Client: My target is the archaeal 30S ribosomal protein S17: MKKIEKKEEVSFTCNDKDCPSHGGLKLRGRTFKGTVVSKHEKRIAVEFERMIYIKKYERYARTKTKIHARLPKCAEKEVNIGDLVRVKECRPLSKIIHFAFLEKINGVKEE

My starting design is this 73-residue minibinder: SEDEEQLAELEYLLYIQRIQIEYLERELREIERSGGSESSKEYRDIRRDLEDEKRKYRELLRVYRILKAAMAG

The predicted pose of the binder on its target:
């Protein structure tokens, strides 16, 4: 409901066709939460860690994964390096951009 | 099962990590093709990032193989 009402707003600057909220970009697939480690025009790099318990060795393995997400124009000033964000998979927008920015998460920084 | 879900997640992350590596390799080739300086900070930074991503891929692959082998028993 609110997303439809946002789409009916006439007074804003988002003409981004790849904006999930204001354009036609469909989000489907996996969702990840991570920290913005770099910011570029129209994209961000997001890094997250996973702890994987390996029963055979009775210890955890830590993995880090960096992904790239489309940063829509309407969120450009809102998202900064160090912010905790949620991104969701979409069709490949380029060779490296397979996700789109979904939302900024209010909360304690991962550091 | 939970182990099967972890394995599938690791397979997906390996796929994503490979895309990152291939992208960075392409970026280096484009700088080389355009006559850019291989001693530039940009080129060196990308090369460092590429080696870091390759290291992450190897560690992720190692964890994946250990988990897969544990499930095969």
């Amino acid at each position: 409901m609110k997303k439809i009402e946002k789409k009916e707003e006439v007074s804003f600057t988002c003409n981004d066709k790849d904006c999930p909220s204001h354009g036609g970009l469909k989000l489907r697939g996996r969702t990840f939460k991570g920290t913005v480690v770099s910011k570029h025009e129209k994209r961000i790099a997001v890094e997250f860690e996973r702890m994987i318990y390996i029963k055979k060795y009775e210890r955890y393995a830590r993995t880090k994964t960096k992904i790239h997400a489309r940063l829509p124009k309407c969120a450009e000033k809102e998202v900064n390096i160090g912010d905790l964000v949620r991104v969701k998979e979409c069709r490949p927008l380029s060779k490296i951009i397979h996700f789109a920015f979904l939302e900024k998460i209010n909360g304690v920084k991962e550091e | 099962s939970e182990d099967e879900e972890q394995l599938a997640e690791l397979e997906y992350l390996l796929y994503i990590q490979r895309i990152q590596i291939e992208y960075l390799e392409r970026e280096l080739r484009e700088i080389e093709r355009s006559g850019g300086s291989e001693s530039s900070k940009e080129y060196r930074d990308i090369r460092r990032d590429l080696e870091d991503e390759k290291r992450k891929y190897r560690e992720l692959l190692r964890v994946y193989r250990i988990l897969k082998a544990a499930m095969a028993g």

How does it sit on the target?

Consultant: It uses two helices. On the first, Y12 lies against target R30, F32, E89 and F99, L13 meets target F32 and F48, and E9 forms a salt bridge with target R50. On the second, E53 and K56 pair with target K66 and E47 respectively, while V63 and I66 cover target I52, I54, Y57 and A61. All structures and binding effects here are computed estimates, untested by experiment.

Client: What does E53W/V63Y do to the binder?

Consultant: It is predicted to be about neutral, so the starting design remains the current lead. W53 trades the salt bridge to target K66 for packing along K64, T65 and K66. Binder Y63 keeps target A61 but touches I54 instead of I52. Gains and losses may simply cancel.

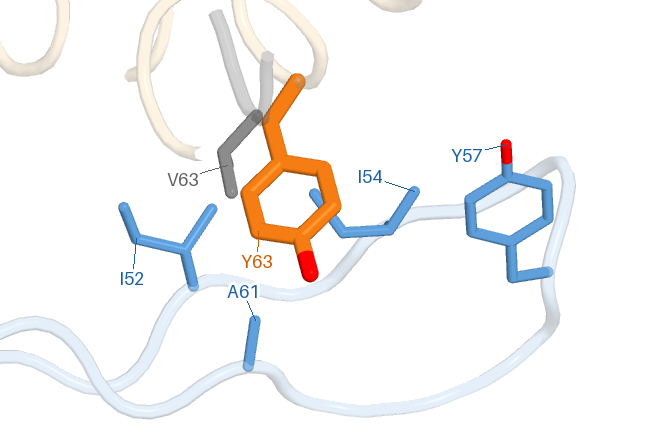
Binder edit V63Y, with the old side chain gray, the new one orange, and target I52, I54, Y57 and A61 blue. Each close-up shows one of several predicted models, with close polar atoms joined by dashes; some don't hold up in repeat predictions, and the text doesn't count them.

Client: What about D3E/L13D, on the first helix?

Consultant: Computed binding goes up, and this mutant becomes the current lead. D13 retains leucine's contact with target F48 and adds a salt bridge to R50 and a hydrogen bond to T65. Binder E3 only grazes target K55. Aspartate seems to suit the polar groups bordering this aromatic patch, though the pair doesn't isolate its contribution.

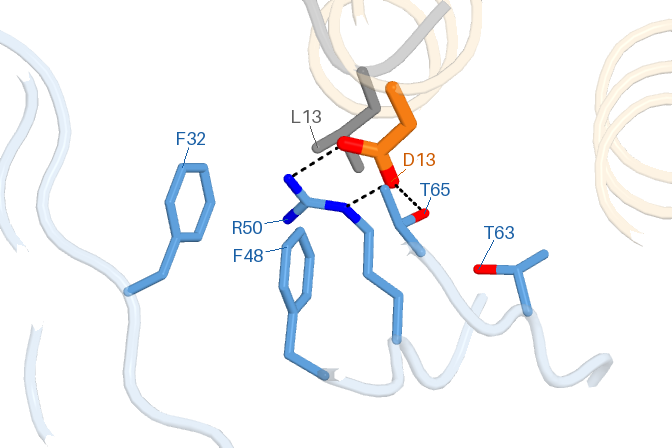
Binder edit L13D among target F32, F48, R50, T63 and T65.

Client: And E53D/L60I, on the second helix?

Consultant: That gives a predicted gain, and both edits carry forward. Their partners stay the same: D53 pairs with target K66, and I60 rests on target T63. Nearby, binder D52 gains a salt bridge to target K66 but also approaches the like-charged E47. The contacts don't clearly explain the improvement.

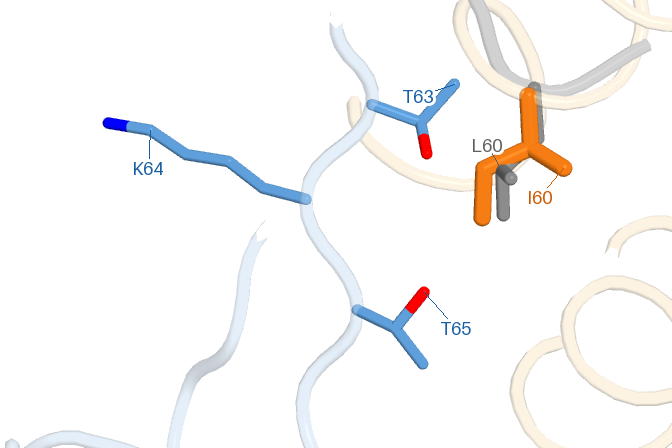
Binder edit L60I beside target T63, K64 and T65.

Client: How does Q20N fare?

Consultant: The modelled interaction gets stronger, making this the current lead. Asparagine, one carbon shorter, keeps the hydrogen bond to the backbone of target K66 while giving up packing on H68 and I96. Binder I16 now reaches target T65, so the shorter amide may let the first helix settle better.

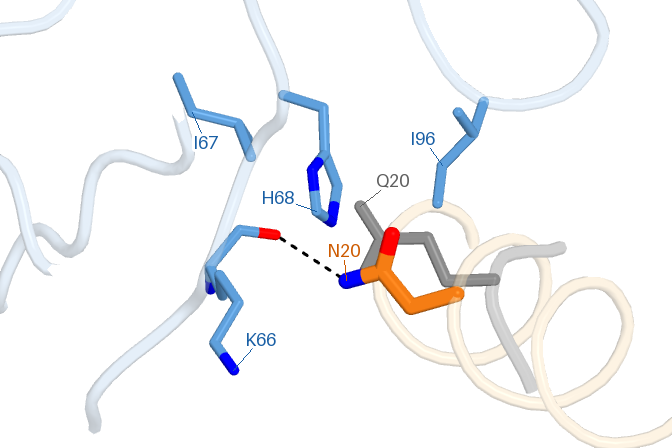
Binder edit Q20N near target K66, I67, H68 and I96.

Client: What happens with Y12E/K56H?

Consultant: It scores far below the current lead. E12 gains a salt bridge with target R30 but loses tyrosine's packing on F32 and F99. Binder H56 offers target E47 a hydrogen bond in place of a salt bridge. Either loss could matter, and the new charge pair apparently cannot compensate.

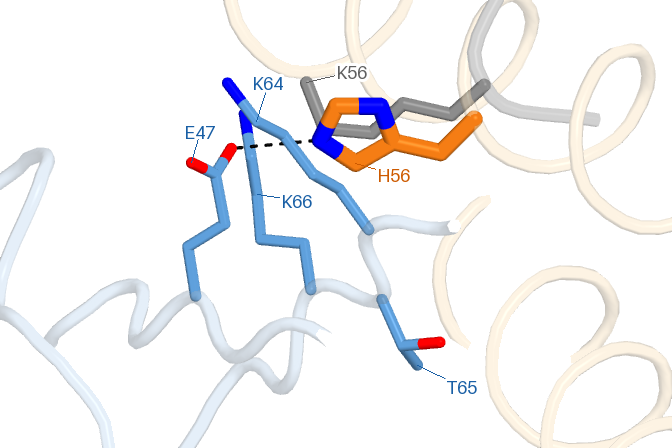
Binder edit K56H with target E47, K64, T65 and K66.

Client: And D52F/I60W?

Consultant: The predicted loss is large. This mutant cannot be placed reliably on the target, so its contacts are unknown. Phenylalanine removes the charge that paired with target K66, and tryptophan may be too bulky where isoleucine met target T63, but those explanations are conjecture.

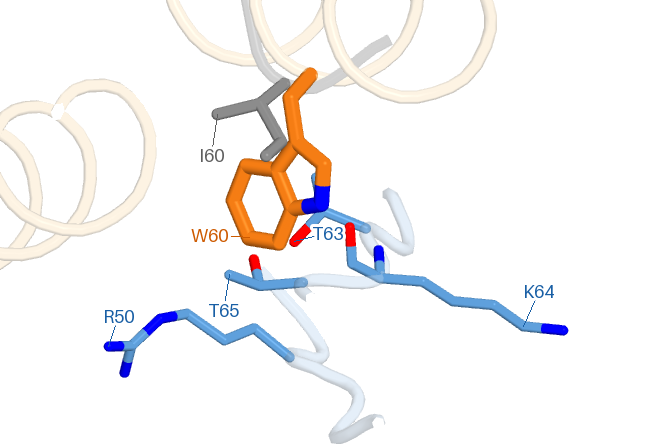
Binder edit I60W, overlaid on the earlier design's pose, with target R50, T63, K64 and T65.

Client: What does I19E/K56N do?

Consultant: Computed binding goes down. Binder I19 only brushes target K95, I96 and H98, and E19 finds no steady partner. Short, neutral N56 keeps target K64 but loses K66 and the E47 salt bridge. Position 56 gives up more, making it the likelier cause.

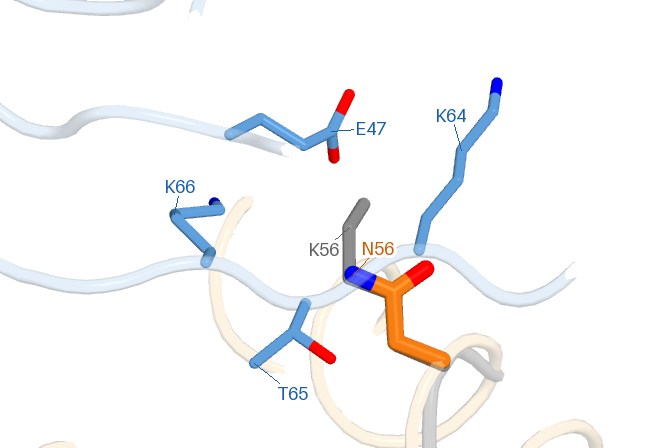
Binder edit K56N beside target E47, K64, T65 and K66.

Client: How about Y12K/Y23L?

Consultant: It is predicted to be strongly deleterious. K12 loses target F32 and F99 and puts a positive charge beside R30, where repulsion is plausible. Farther along the helix, L23 gives up tyrosine's packing on target I96 and scarcely reaches H98.

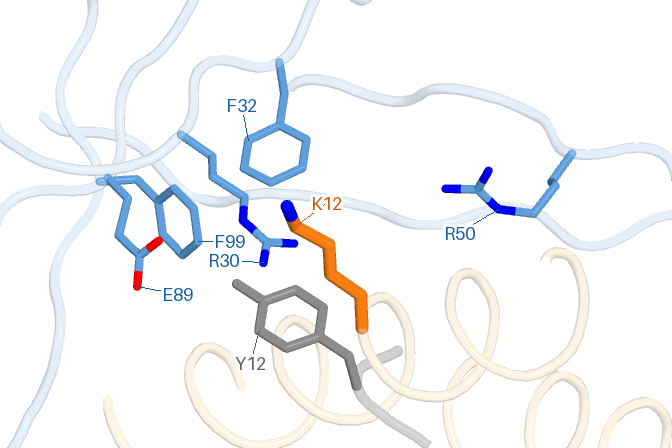
Binder edit Y12K among target R30, F32, R50, E89 and F99.

Client: What comes of E9F/L10F?

Consultant: The modelled interaction gets much weaker. F9 lies against target R30, F32 and R50 but cannot form glutamate's salt bridge to R50. Binder F10 keeps target I52 and adds T63, while binder Q6 loses its hold on target I52 and Y53. The added rings seem to cost more in existing contacts than they supply.

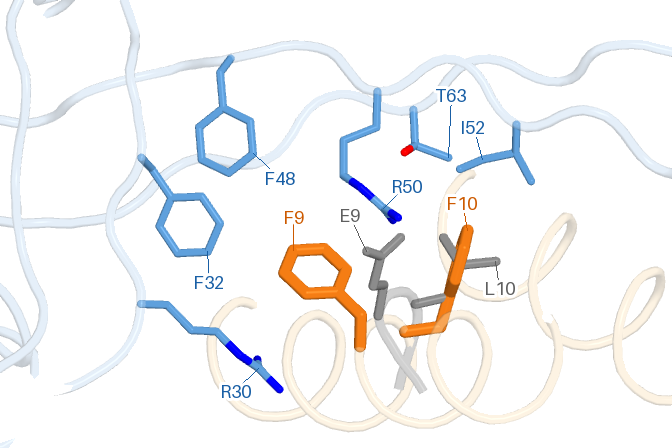
Binder edits E9F/L10F with target R30, F32, F48, R50, I52 and T63.

Client: And Y12Q/L67K?

Consultant: Computed binding drops sharply. Q12 still touches target R30 and F32 but misses F99. Binder K67 leaves target I54 for I52 and a hydrogen bond to the Y53 backbone. Removing an aromatic ring and bringing charge onto a hydrophobic patch could both hurt.

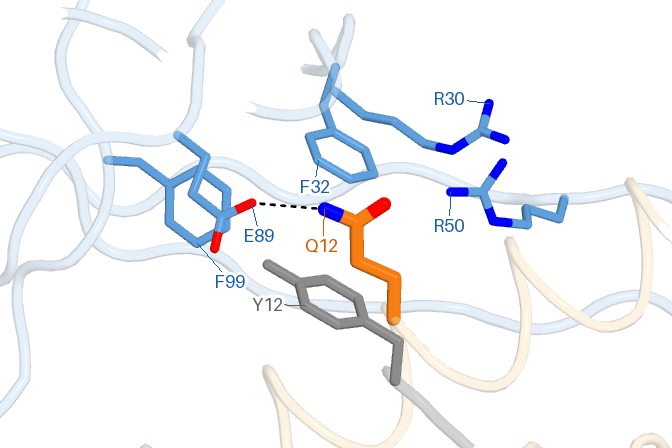
Binder edit Y12Q near target R30, F32, R50, E89 and F99.

Client: Where does E3Q/I66V land?

Consultant: It scores about level with the current lead, which stays. Q3 loses contact with target K55, while V66 reaches target I54 and Y57 just as isoleucine does. Both positions appear to tolerate these conservative edits.

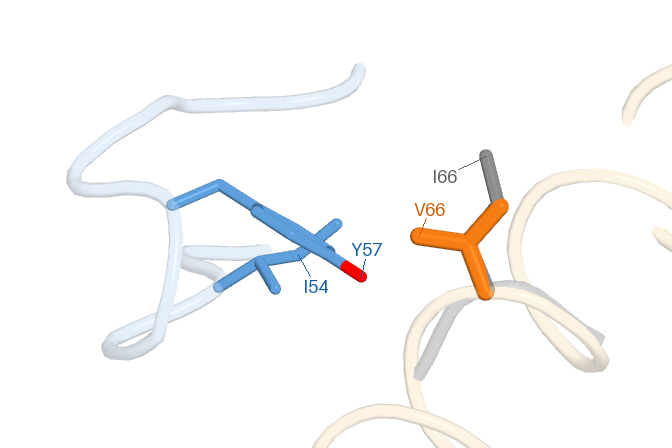
Binder edit I66V beside target I54 and Y57.

Client: What about N20H/A70W?

Consultant: That brings a predicted loss. H20 hydrogen-bonds to target H68 and touches I96, but gives up the bond to the K66 backbone, and binder I16 slips off target T65. Binder W70 merely meets target K56, as alanine already does. This fits a preference for a compact residue at 20, though tryptophan may contribute.

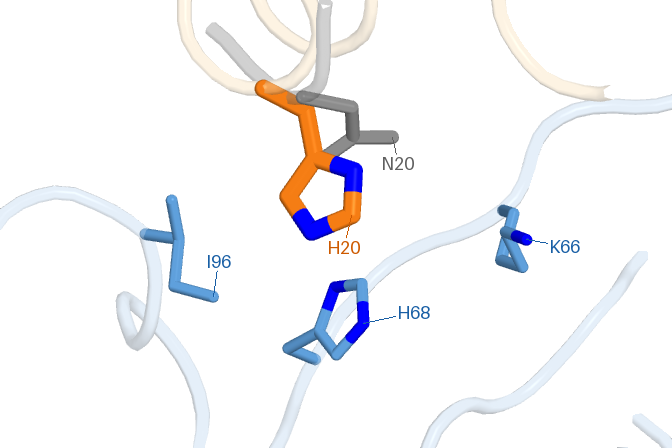
Binder edit N20H with target K66, H68 and I96.

Client: How does D13L/K56H compare?

Consultant: This mutant scores far below the current lead. Restoring leucine keeps packing on target F48 and T65 but removes the R50 salt bridge and T65 hydrogen bond. Binder H56, probably mostly uncharged, makes a hydrogen bond to target E47 without the salt bridge. Each helix loses a charge pair, which may explain the drop.

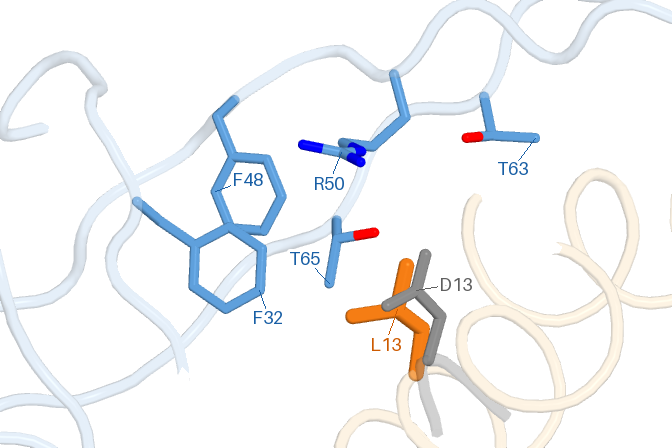
Binder edit D13L among target F32, F48, R50, T63 and T65.

Client: And Y23M/K56I?

Consultant: The modelled interaction gets weaker. M23 preserves contact with target I96 and adds H68. Binder I56 still lies against target K64 and K66 but has no charge to offer E47, suggesting that packing alone doesn't replace lysine.

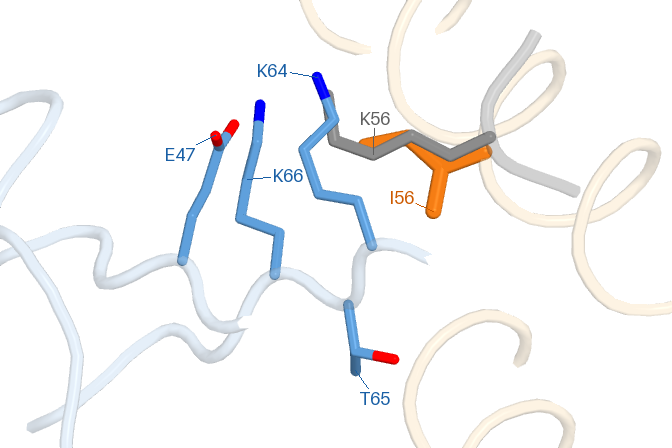
Binder edit K56I near target E47, K64, T65 and K66.

Client: What does N20Q/K56I give?

Consultant: A large predicted loss. Q20 keeps the bond to the target K66 backbone and reaches H68, but binder I16 and Q17 both come off target T65. Binder I56 loses target E47 and K64. Since glutamine already scores below asparagine as a single edit, both changes plausibly contribute.

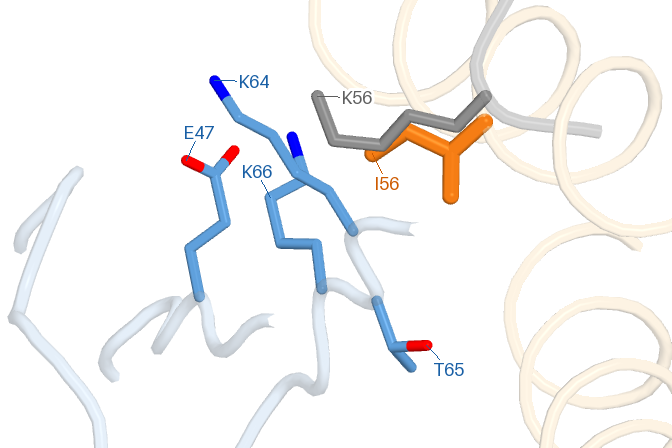
Binder edit K56I with target E47, K64, T65 and K66.

Client: What about L67E by itself?

Consultant: Computed binding goes down steeply. Leucine rests against target I54, whereas glutamate only skims Y53 and I54. Binder E3 gains a salt bridge to target K55, evidently not enough to compensate. This single edit suggests that position 67 needs a nonpolar side chain against that patch.

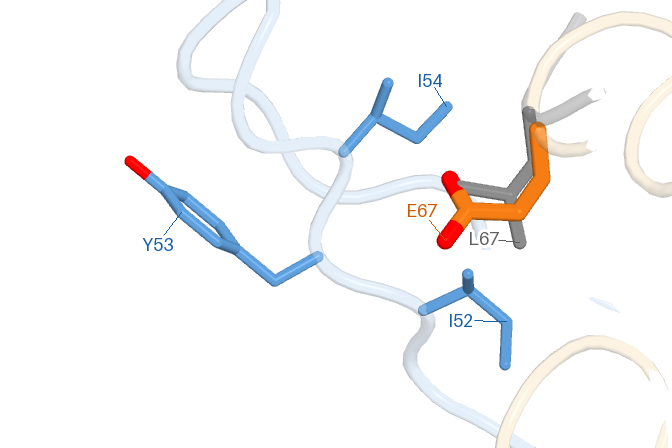
Binder edit L67E beside target I52, Y53 and I54.

Client: And E59P/L67F?

Consultant: The pair is predicted to be highly deleterious. P59 loses glutamate's faint contact with target R62 and T63, and F67 shifts from target I54 to I52. Binder K56 and V63 also lose some packing. Proline, lacking a backbone NH, may distort the second helix, so phenylalanine can't be judged separately.

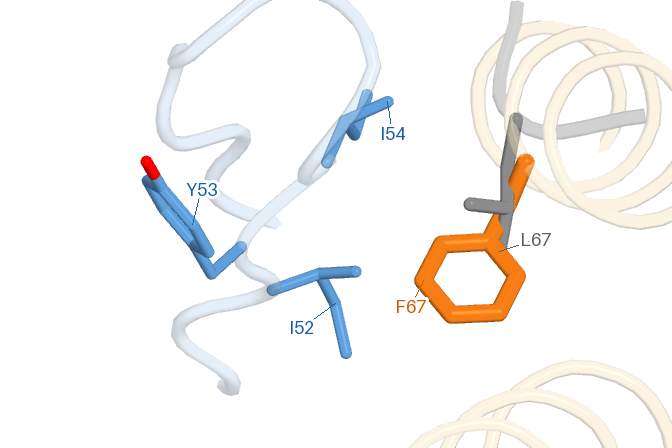
Binder edit L67F near target I52, Y53 and I54.

Client: Which design comes out best overall?

Consultant: The one carrying D3E/L13D/Q20N/E53D/L60I. Its computed binding is far above the starting design's, and its interface is confidently predicted. Its sequence is: SEEEEQLAELEYDLYIQRINIEYLERELREIERSGGSESSKEYRDIRRDLEDDKRKYREILRVYRILKAAMAG

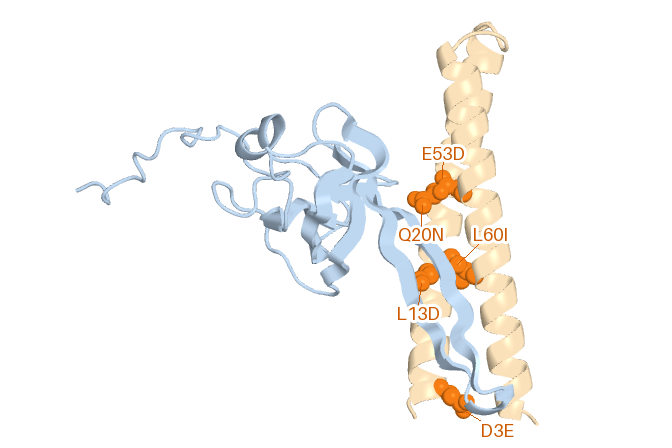
The whole final complex, with the target pale blue, the binder pale orange, and side chains that differ from the start as orange spheres.

Client: So what does this target want from a binder?

Consultant: On the first helix, the predictions favor an aromatic Y12 against target F32 and F99, and acidic E9 and D13 around target R50. They also favor the short amide of N20, bonded to the backbone of target K66, with binder I16 and Q17 resting on target T65.

On the second helix, they favor matched charges, with D52 and D53 facing target K66 and binder K56 facing target E47. Beyond those, modestly sized hydrophobic residues at 60, 63, 66 and 67 cover target T63, I52, I54 and Y57. Only the preferences at binder positions 20 and 67 rest on single edits; the others are inferred from paired edits and contacts.

The predictions argue against removing the ring at 12, putting charge at 67, enlarging residue 20, or placing proline within the second helix. They also discourage trading the salt bridges to target R50 and E47 for hydrophobic bulk.